# Tuning a minibinder against a glutamate synthase domain

Our target is a bacterial glutamate synthase alpha subunit C-terminal domain-containing protein.

Target sequence: MNGGRIVIKNDSDFAFNDNRTILAGNTCLYGATGGEVYVSGSVGERFGVRNSGAKAVIEGAGDHCCEYMTGGHITVLGDVGLNFAAGMTGGFAYVLDEDRTFFDKCNRGLVGLERITTEEMQPHRKHLKEILSNHYKFTNSQKAKEILEDFDKFESNFWLVIPAASNIQDLLKATTANAA

Starting minibinder: NLSPDAREEDTLPITVAYPFPDLDEPLVKRALFEKRIPEGETTLEFTNPKSGEVVKITIEVVFNN

Predicted structure:
């Protein structure tokens, strides 16, 4: 994927529309160079492996998400599997960690975890709100709606996953979506 | 791989998962398949044979240019 947009949404009746429903399979977005992906549900294992420029929002993932990612960014609004961000050297991720299990699922060999609640993180909070607004717009995601309606409630549950060699202020410049 | 390169017939291969992962292994294995999705909107419908639950997955593809 080097451009364009993909939207995958659960369009079921309300009783069967759960953001934990798996909508896309394993190894999606592998080696992508650009484009946008919005999934109002979960994806399989190895999502975004070797991604170099694509931007995505998903609501859960299996093992090895963002492994070897070099650019772009991925937002996860739910659970992940093991070995998140193993070998990640570029790009970044926002991960919603409501049950406080993410720290041990992330491979922190090359990345660090930052909170988004401080003053210097305001550009990232703005960027995340824009990401969530687009996700809601394209998928009608109930999870995105909940977060946007009371962002202060969810703000402290987000991690910014950042390569140890990266500068927080420069991350948004690399996405070409700087303060868009 | 989700590459919207100039592919035959302007379709994008997307791996689709059967949305009922708690079913028996043979059914789950059949549900993991690559689907070539054209530009525009495609709706897939899956019925859980045990519960009658129906999941509709809508895929919208917009190619670059």
């Amino acid at each position: 994927m080097n451009g364009g947009r993909i939207v995958i949404k659960n369009d079921s009746d309300f009783a069967f529309n759960d953001n934990r429903t798996i909508l896309a399979g394993n190894t999606c977005l592998y080696g992508a160079t650009g484009g946008e992906v919005y999934v109002s549900g979960s994806v399989g294992e190895r999502f975004g492996v070797r991604n170099s420029g694509a931007k995505a929002v998903i609501e859960g993932a299996g093992d090895h998400c963002c492994e070897y990612m070099t650019g772009g960014h991925i937002t996860v609004l739910g659970d992940v599997g093991l070995n998140f961000a193993a070998g990640m050297t570029g790009g970044f991720a926002y991960v919603l960690d409501e049950d406080r299990t993410f720290f041990d699922k992330c491979n922190r060999g090359l990345v660090g975890l930052e909170r988004i609640t401080t003053e210097e993180m305001q550009p990232h909070r703005k960027h995340l709100k824009e990401i969530l607004s687009n996700h809601y717009k394209f998928t009608n995601s109930q999870k995105a709606k909940e977060i946007l309606e009371d962002f202060d409630k969810f703000e402290s549950n987000f991690w910014l996953v950042i390569p140890a060699a990266s500068n927080i202020q420069d991350l948004l410049k690399a996405t070409t979506a700087n303060a868009a | 791989n989700l590459s919207p390169d100039a592919r035959e017939e302007d379709t994008l291969p997307i791996t689709v998962a059967y949305p009922f992962p708690d079913l028996d292994e043979p059914l789950v294995k059949r549900a993991l398949f690559e689907k070539r999705i054209p530009e525009g909107e495609t709706t897939l419908e899956f019925t859980n044979p045990k519960s009658g639950e129906v999941v509709k997955i809508t895929i919208e593809v917009v190619f670059n240019n």

Every structure and outcome we discuss is a computed prediction, and nothing has been measured at the bench.

## 1. Candidate N1Q

We begin at the binder's N-terminus with N1Q, which is predicted to leave binding essentially unchanged. Asn1 has no lasting contact with the target, while glutamine, one methylene longer, reaches the target's Tyr30. Elsewhere, binder Leu32 meets target Asn26, and binder Ala17 lets go of target Ile22. These shifts bring no net advantage, so the starting design remains the parent, our running best.

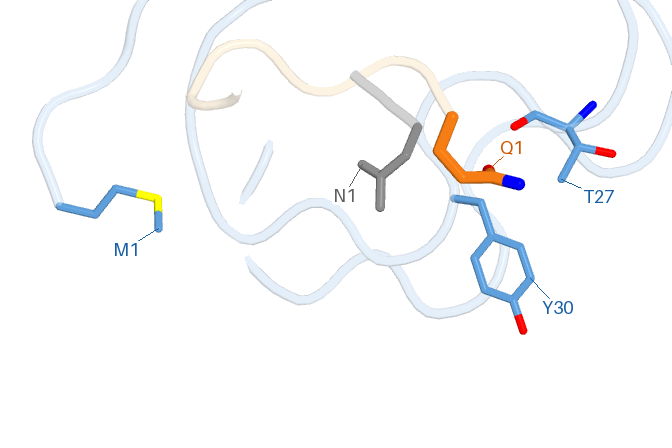
N1Q with target Met1, Thr27 and Tyr30, showing the old side chain in gray, the new one in orange and the target's residues in blue. The close-ups each come from a single predicted structure, whose polar contacts are dashed; only those that persist from model to model count as bonds in the text.

## 2. Candidate E53Q

E53Q, in the binder's fourth strand, performs on a par with the parent in silico. Glu53 rests against the target's Phe16, and the glutamine lies against nearby Phe14 instead. Removing the charge appears merely to trade one aromatic neighbor for another here. We keep the parent.

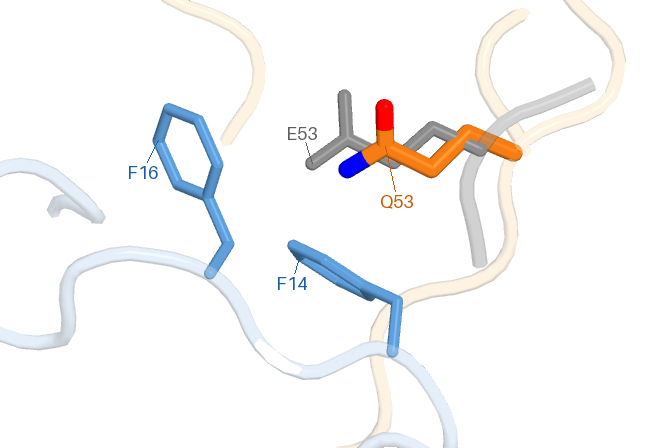
E53Q with the target's Phe14 and Phe16.

## 3. Candidate L2V

Back in the N-terminal loop, L2V makes no appreciable difference to predicted binding. Neither leucine nor the smaller, branched valine holds a steady contact with the target, which may explain the indifference. Binder Val62 stops leaning on target Arg5, at no evident cost, and the parent stands.

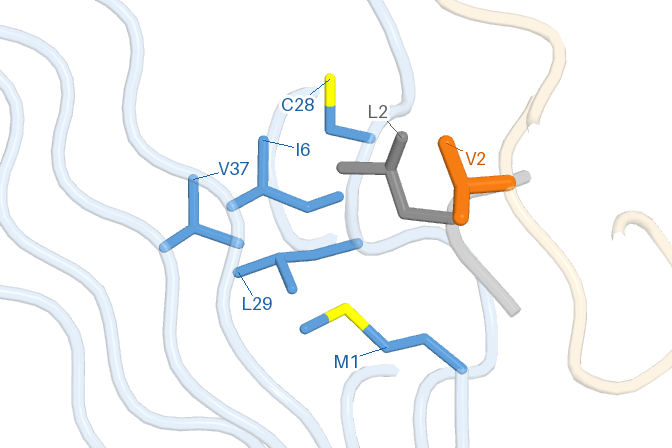
L2V with target Met1, Ile6, Cys28, Leu29 and Val37.

## 4. Candidate P19E with E25R

Now take two loop replacements together, P19E and E25R. This candidate is predicted to bind more tightly. Binder Pro19 only grazes the target's Thr21 and Ile22, whereas Glu19 forms a backbone-to-backbone hydrogen bond with Thr21. Position 25 reverses its charge but has no stable target contact before or after.

The surroundings adjust too. Binder Ala17 trades its packing against target Ile22 and Ala24 for a backbone hydrogen bond with target Leu23. Binder Tyr18 settles against target Thr21, and binder Ile57 against target Asn10. Proline restricts the backbone and lacks an amide hydrogen, so its removal might let the first strand pair differently. But neither replacement is tested alone, and we cannot conclude that this site prefers glutamate. Both go into the new parent.

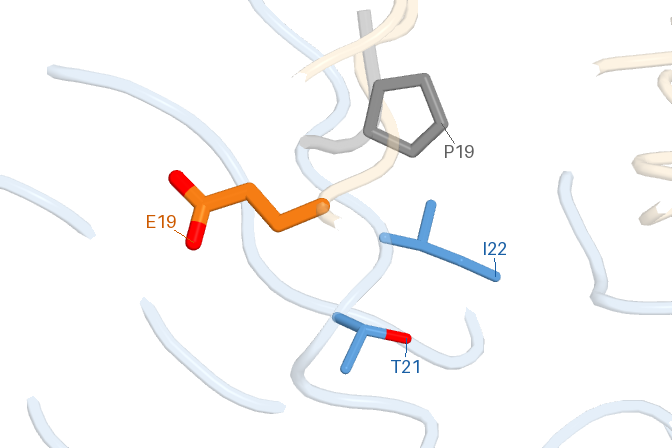
P19E beside the target's Thr21 and Ile22.

## 5. Candidate K56Y with V61Y

With K56Y and V61Y, both in the fourth strand, the design underperforms badly in silico. In the parent, the backbone of Lys56 hydrogen-bonds to the target's Asp11 and Ser12, and Val61 just brushes the target's Arg5. The candidate cannot be placed reliably on the target, so we have no new contacts to read. A bulky ring may disturb the pairing of this strand, though we cannot say at which position. Neither tyrosine is kept.

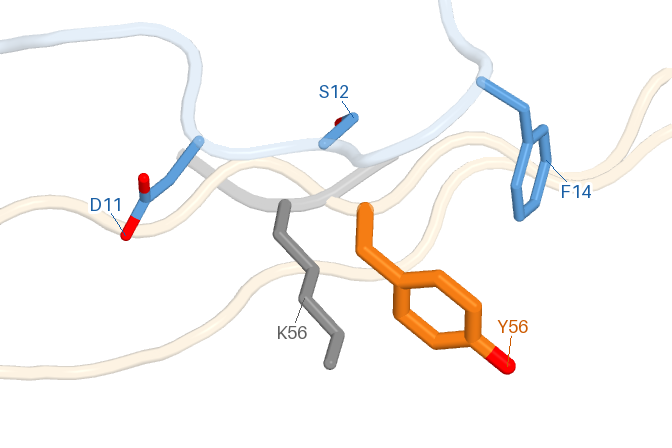
K56Y with target Asp11, Ser12 and Phe14, the variant overlaid on the earlier design's pose.

## 6. Candidate K29G

K29G, in the binder's second strand, is predicted to boost binding greatly. Neither the lysine nor the glycine makes a persistent contact with the target. What appears is a contact elsewhere, between binder Val61 and target Ile6. Removing a long, charged side chain may let the binder's sheet settle differently, but the contacts do not really explain a gain this large. Gly29 joins the parent.

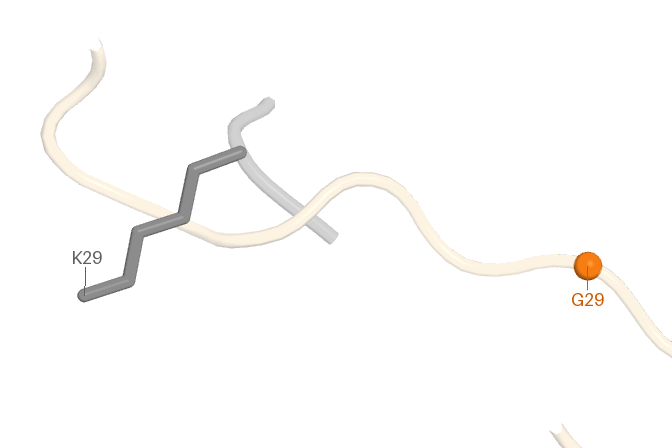
K29G with the old binder overlaid on the new pose and no target residue near enough to draw.

## 7. Candidate V16F with E60Q

Next come V16F in the first strand and E60Q in the fourth, and the pair is predicted to diminish binding sharply. The parent's Val16 lightly touches the target's Ile8, Ile22 and Leu23. Its Glu60 pairs through the backbone with target Val7 and forms a salt bridge with target Lys9.

No trustworthy arrangement of the complex emerges for the candidate. Phenylalanine may be too large for that hydrophobic spot, and neutral glutamine cannot preserve a salt bridge. Either could be responsible, and we stay with the parent.

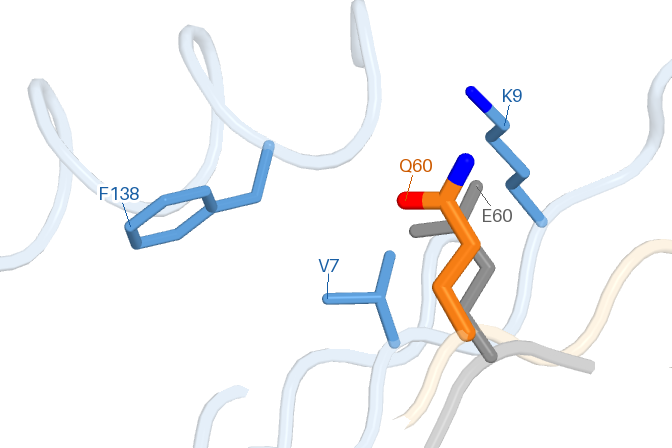
E60Q with the target's Val7, Lys9 and Phe138.

## 8. Candidate I59G

The single replacement I59G gives a design predicted to bind far more weakly. Ile59 sits in the middle of the binder's fourth strand, nestled against the target's Ile8, and with glycine there the binder has no dependable placement. Glycine removes the hydrophobic side chain and makes the backbone more flexible, so it plausibly costs both the contact and the strand's shape. Ile59 stays.

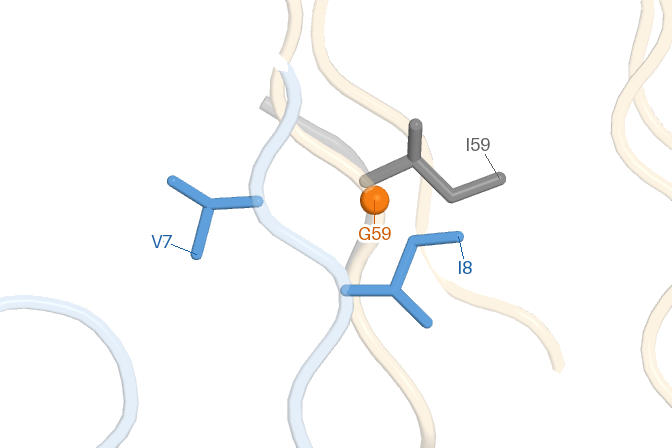
I59G beside target Val7 and Ile8.

## 9. Candidate V55T with K56E

V55T and K56E alter neighbors in the fourth strand, and the candidate underperforms the parent by a wide margin in silico. In the parent, Val55 skims the target's Asn10 and Ser12, while Lys56 lies against target Asp11 and makes its backbone hydrogen bonds to Asp11 and Ser12. Afterward the binder sits differently, and neither new residue keeps a regular target contact. Repulsion between Glu56 and the target's Asp11 is a reasonable guess, but the more polar Thr55 could contribute. The parent is unchanged.

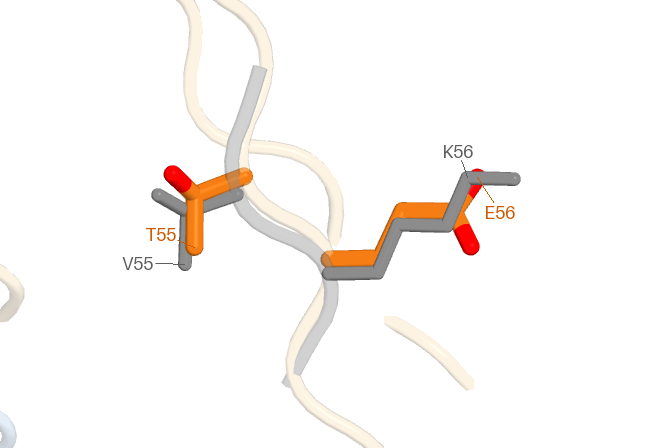
K56E and V55T, with the old binder overlaid on the new pose and no target residue close enough to show.

## 10. Candidate V54Q with K56L

On the same stretch, V54Q with K56L is predicted to diminish binding severely. Binder Val54 has a glancing contact with target Ser12, and Gln54 has no steady partner. Leu56 retains the backbone hydrogen bonds to the target's Asp11 and Ser12, but its packing moves from Asp11 to Ser12. A greasy side chain may suit this polar loop poorly, although such modest shifts hardly account for so large a loss, and the two replacements are not separated. We discard both.

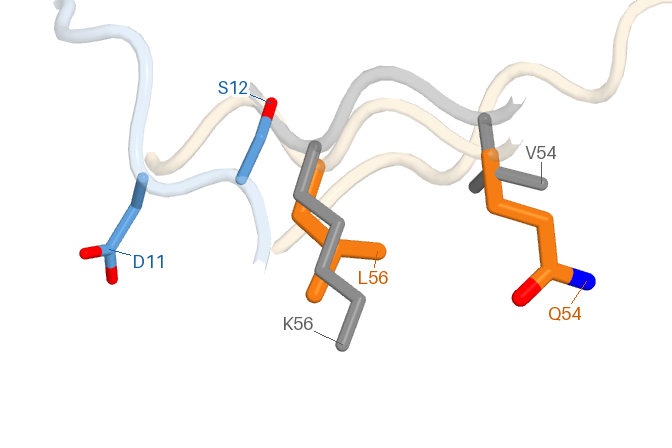
K56L and V54Q with the target's Asp11 and Ser12.

## 11. Candidate E19R with K56T

Combining E19R in the loop with K56T in the fourth strand leaves predicted binding about level. In the current parent, Glu19 no longer holds a steady target contact, and arginine there only just reaches target Thr21. Thr56 does what lysine does, lying against target Asp11 and keeping the backbone bonds to Asp11 and Ser12.

Unless the replacements offset each other, position 56 therefore seems not to need a positive charge. A small, polar residue that favors strands can serve. With nothing gained, we retain the parent.

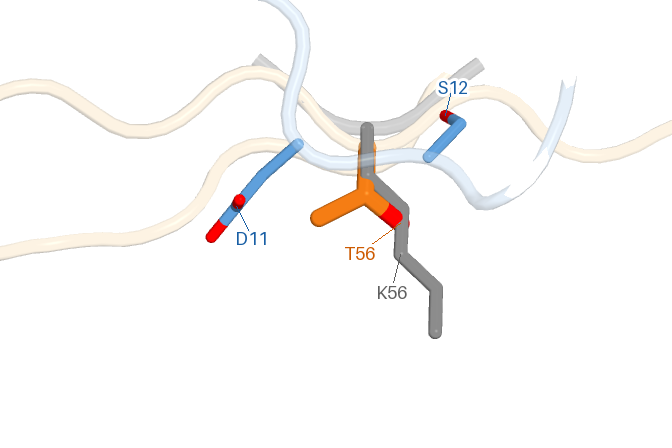
K56T next to target Asp11 and Ser12.

## 12. Candidate I57A with E60R

The fourth-strand pair I57A and E60R is predicted to bind much more weakly. In the parent, Ile57 rests on target Asn10, and Glu60 has its backbone bond to target Val7 and its salt bridge to target Lys9. The candidate's position on the target is too uncertain to interpret. Alanine offers less packing surface, and arginine would put a positive charge beside Lys9. Glu60 is again replaced in a heavy loss, which is suggestive, but again it does not change alone. Neither replacement is carried forward.

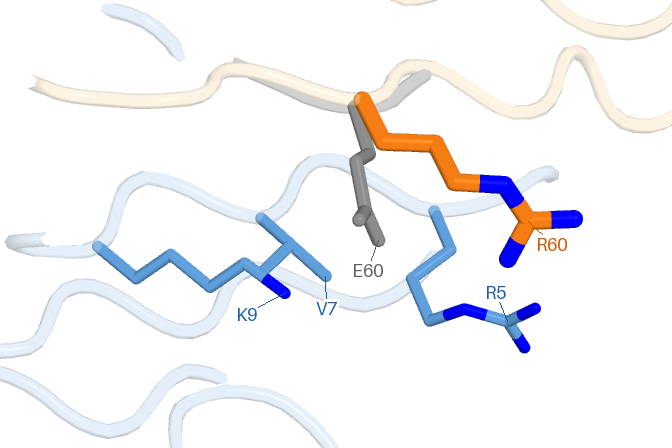
E60R with target Arg5, Val7 and Lys9, the variant superimposed on the earlier design's pose.

## 13. Candidate L12E

L12E, in the first strand, underperforms dramatically in silico. Binder Leu12 lies against the target's Ile6, and glutamate loses that contact without finding a stable alternative. The likely reason is that a carboxylate prefers water to a hydrocarbon neighbor. The parent keeps its leucine.

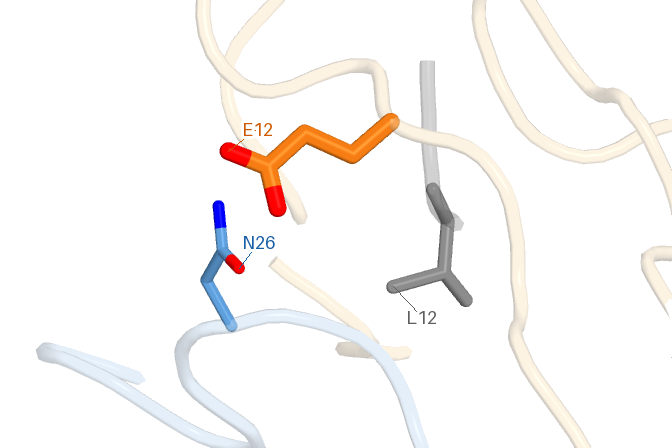
L12E with target Asn26, the old binder superimposed on the new pose.

## 14. Candidate E19P with E53Q

Here E19P restores the loop's original proline, and E53Q revisits the fourth strand. Together they outperform the parent in silico. Where Glu19 has no steady partner, Pro19 tucks against the target's Arg20 and Ile22. Gln53 rests on target Phe16, which Glu53 only grazes in this parent. Binder Tyr18 also gains a hydrogen bond to target Asp18, and both Tyr18 and binder Pro21 close in on target Arg20.

Notice that proline was removed in one improvement and returns in another, while E53Q alone made no difference earlier. The effects probably depend on the background, which now includes Arg25 and Gly29. Proline may here stiffen the loop in a shape that fits, but we cannot divide the credit. This candidate becomes the parent.

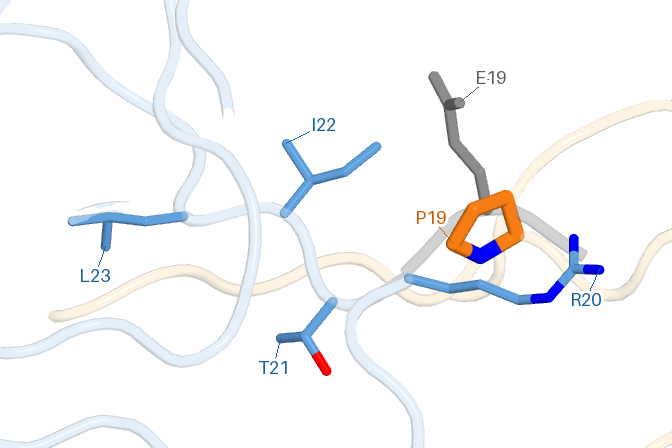
E19P with the target's Arg20, Thr21, Ile22 and Leu23.

## 15. Candidate E8L

E8L, in the loop before the first strand, is predicted to diminish binding steeply. Neither side chain engages the target consistently. Farther away, the backbone of binder Pro19 gains a hydrogen bond to target Arg20, while binder Glu60 loses its salt bridge to target Lys9. That loss may matter, but the contacts do not tell us how position 8 brings it about. Glu8 is retained.

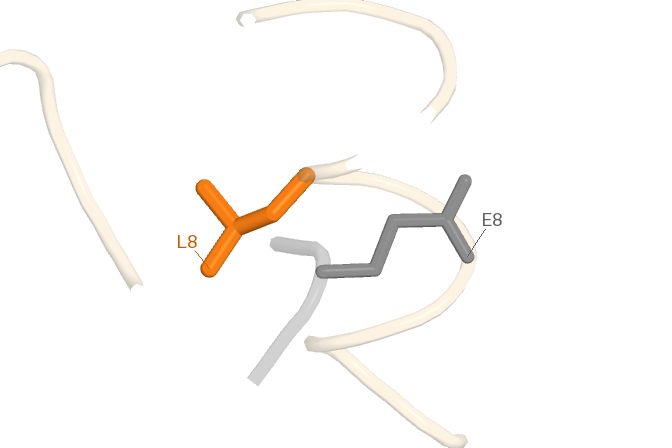
E8L, with no target residue near enough to be drawn.

## What this target asks of a binder

The best design overall is candidate 14, which differs from the start by E25R, K29G and E53Q. It is predicted to bind far more tightly than the starting design, with a confidently modelled interface.

Final sequence: NLSPDAREEDTLPITVAYPFPDLDRPLVGRALFEKRIPEGETTLEFTNPKSGQVVKITIEVVFNN

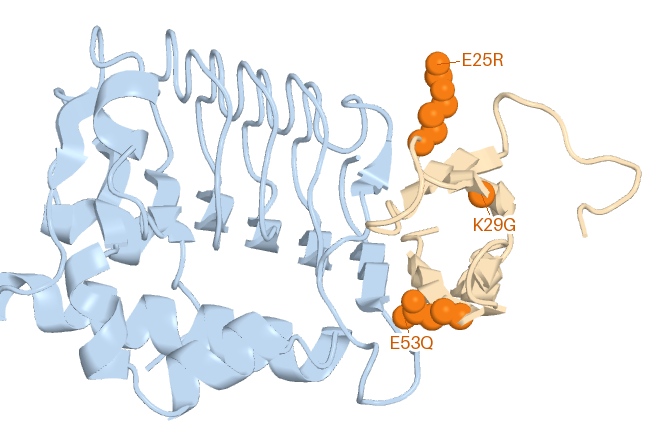
The whole final complex, with the target in pale blue, the binder in pale orange and the side chains that differ from the start as orange spheres.

The predictions favor a binder that pairs its strands with the target's. In the fourth strand, binder residues 56, 58, 60 and 62 make backbone hydrogen bonds with target Asp11, Lys9, Val7 and Arg5, respectively. In the first, binder Thr15 and Ala17 pair with target Ala24 and Ile22.

On that framework, they favor aliphatic side chains at binder positions 59 and 16, against target Ile8, and at 57, against target Asn10 and Thr21. Leucine is preferred to glutamate at 12, though its contact with target Ile6 is not a steady feature of the final complex. Near target Asp11, the binder does well with lysine or threonine at 56 and a hydrogen-bonding threonine at 58, while its Glu60 complements target Lys9. Binder Tyr18, Pro19 and Pro21 gather around target Arg20, and binder Gln53 meets target Phe16. Glycine at 29 is strongly favored despite having no steady contact of its own.

The clearest things to avoid, by these predictions, are glycine at 59, glutamate at 12 and leucine at 8, each costly by itself. Paired replacements give less certain warnings against aromatic bulk at 16, 56 or 61, glutamate or leucine at 56, polar residues at 54 or 55, alanine at 57, and giving up the negative charge at 60.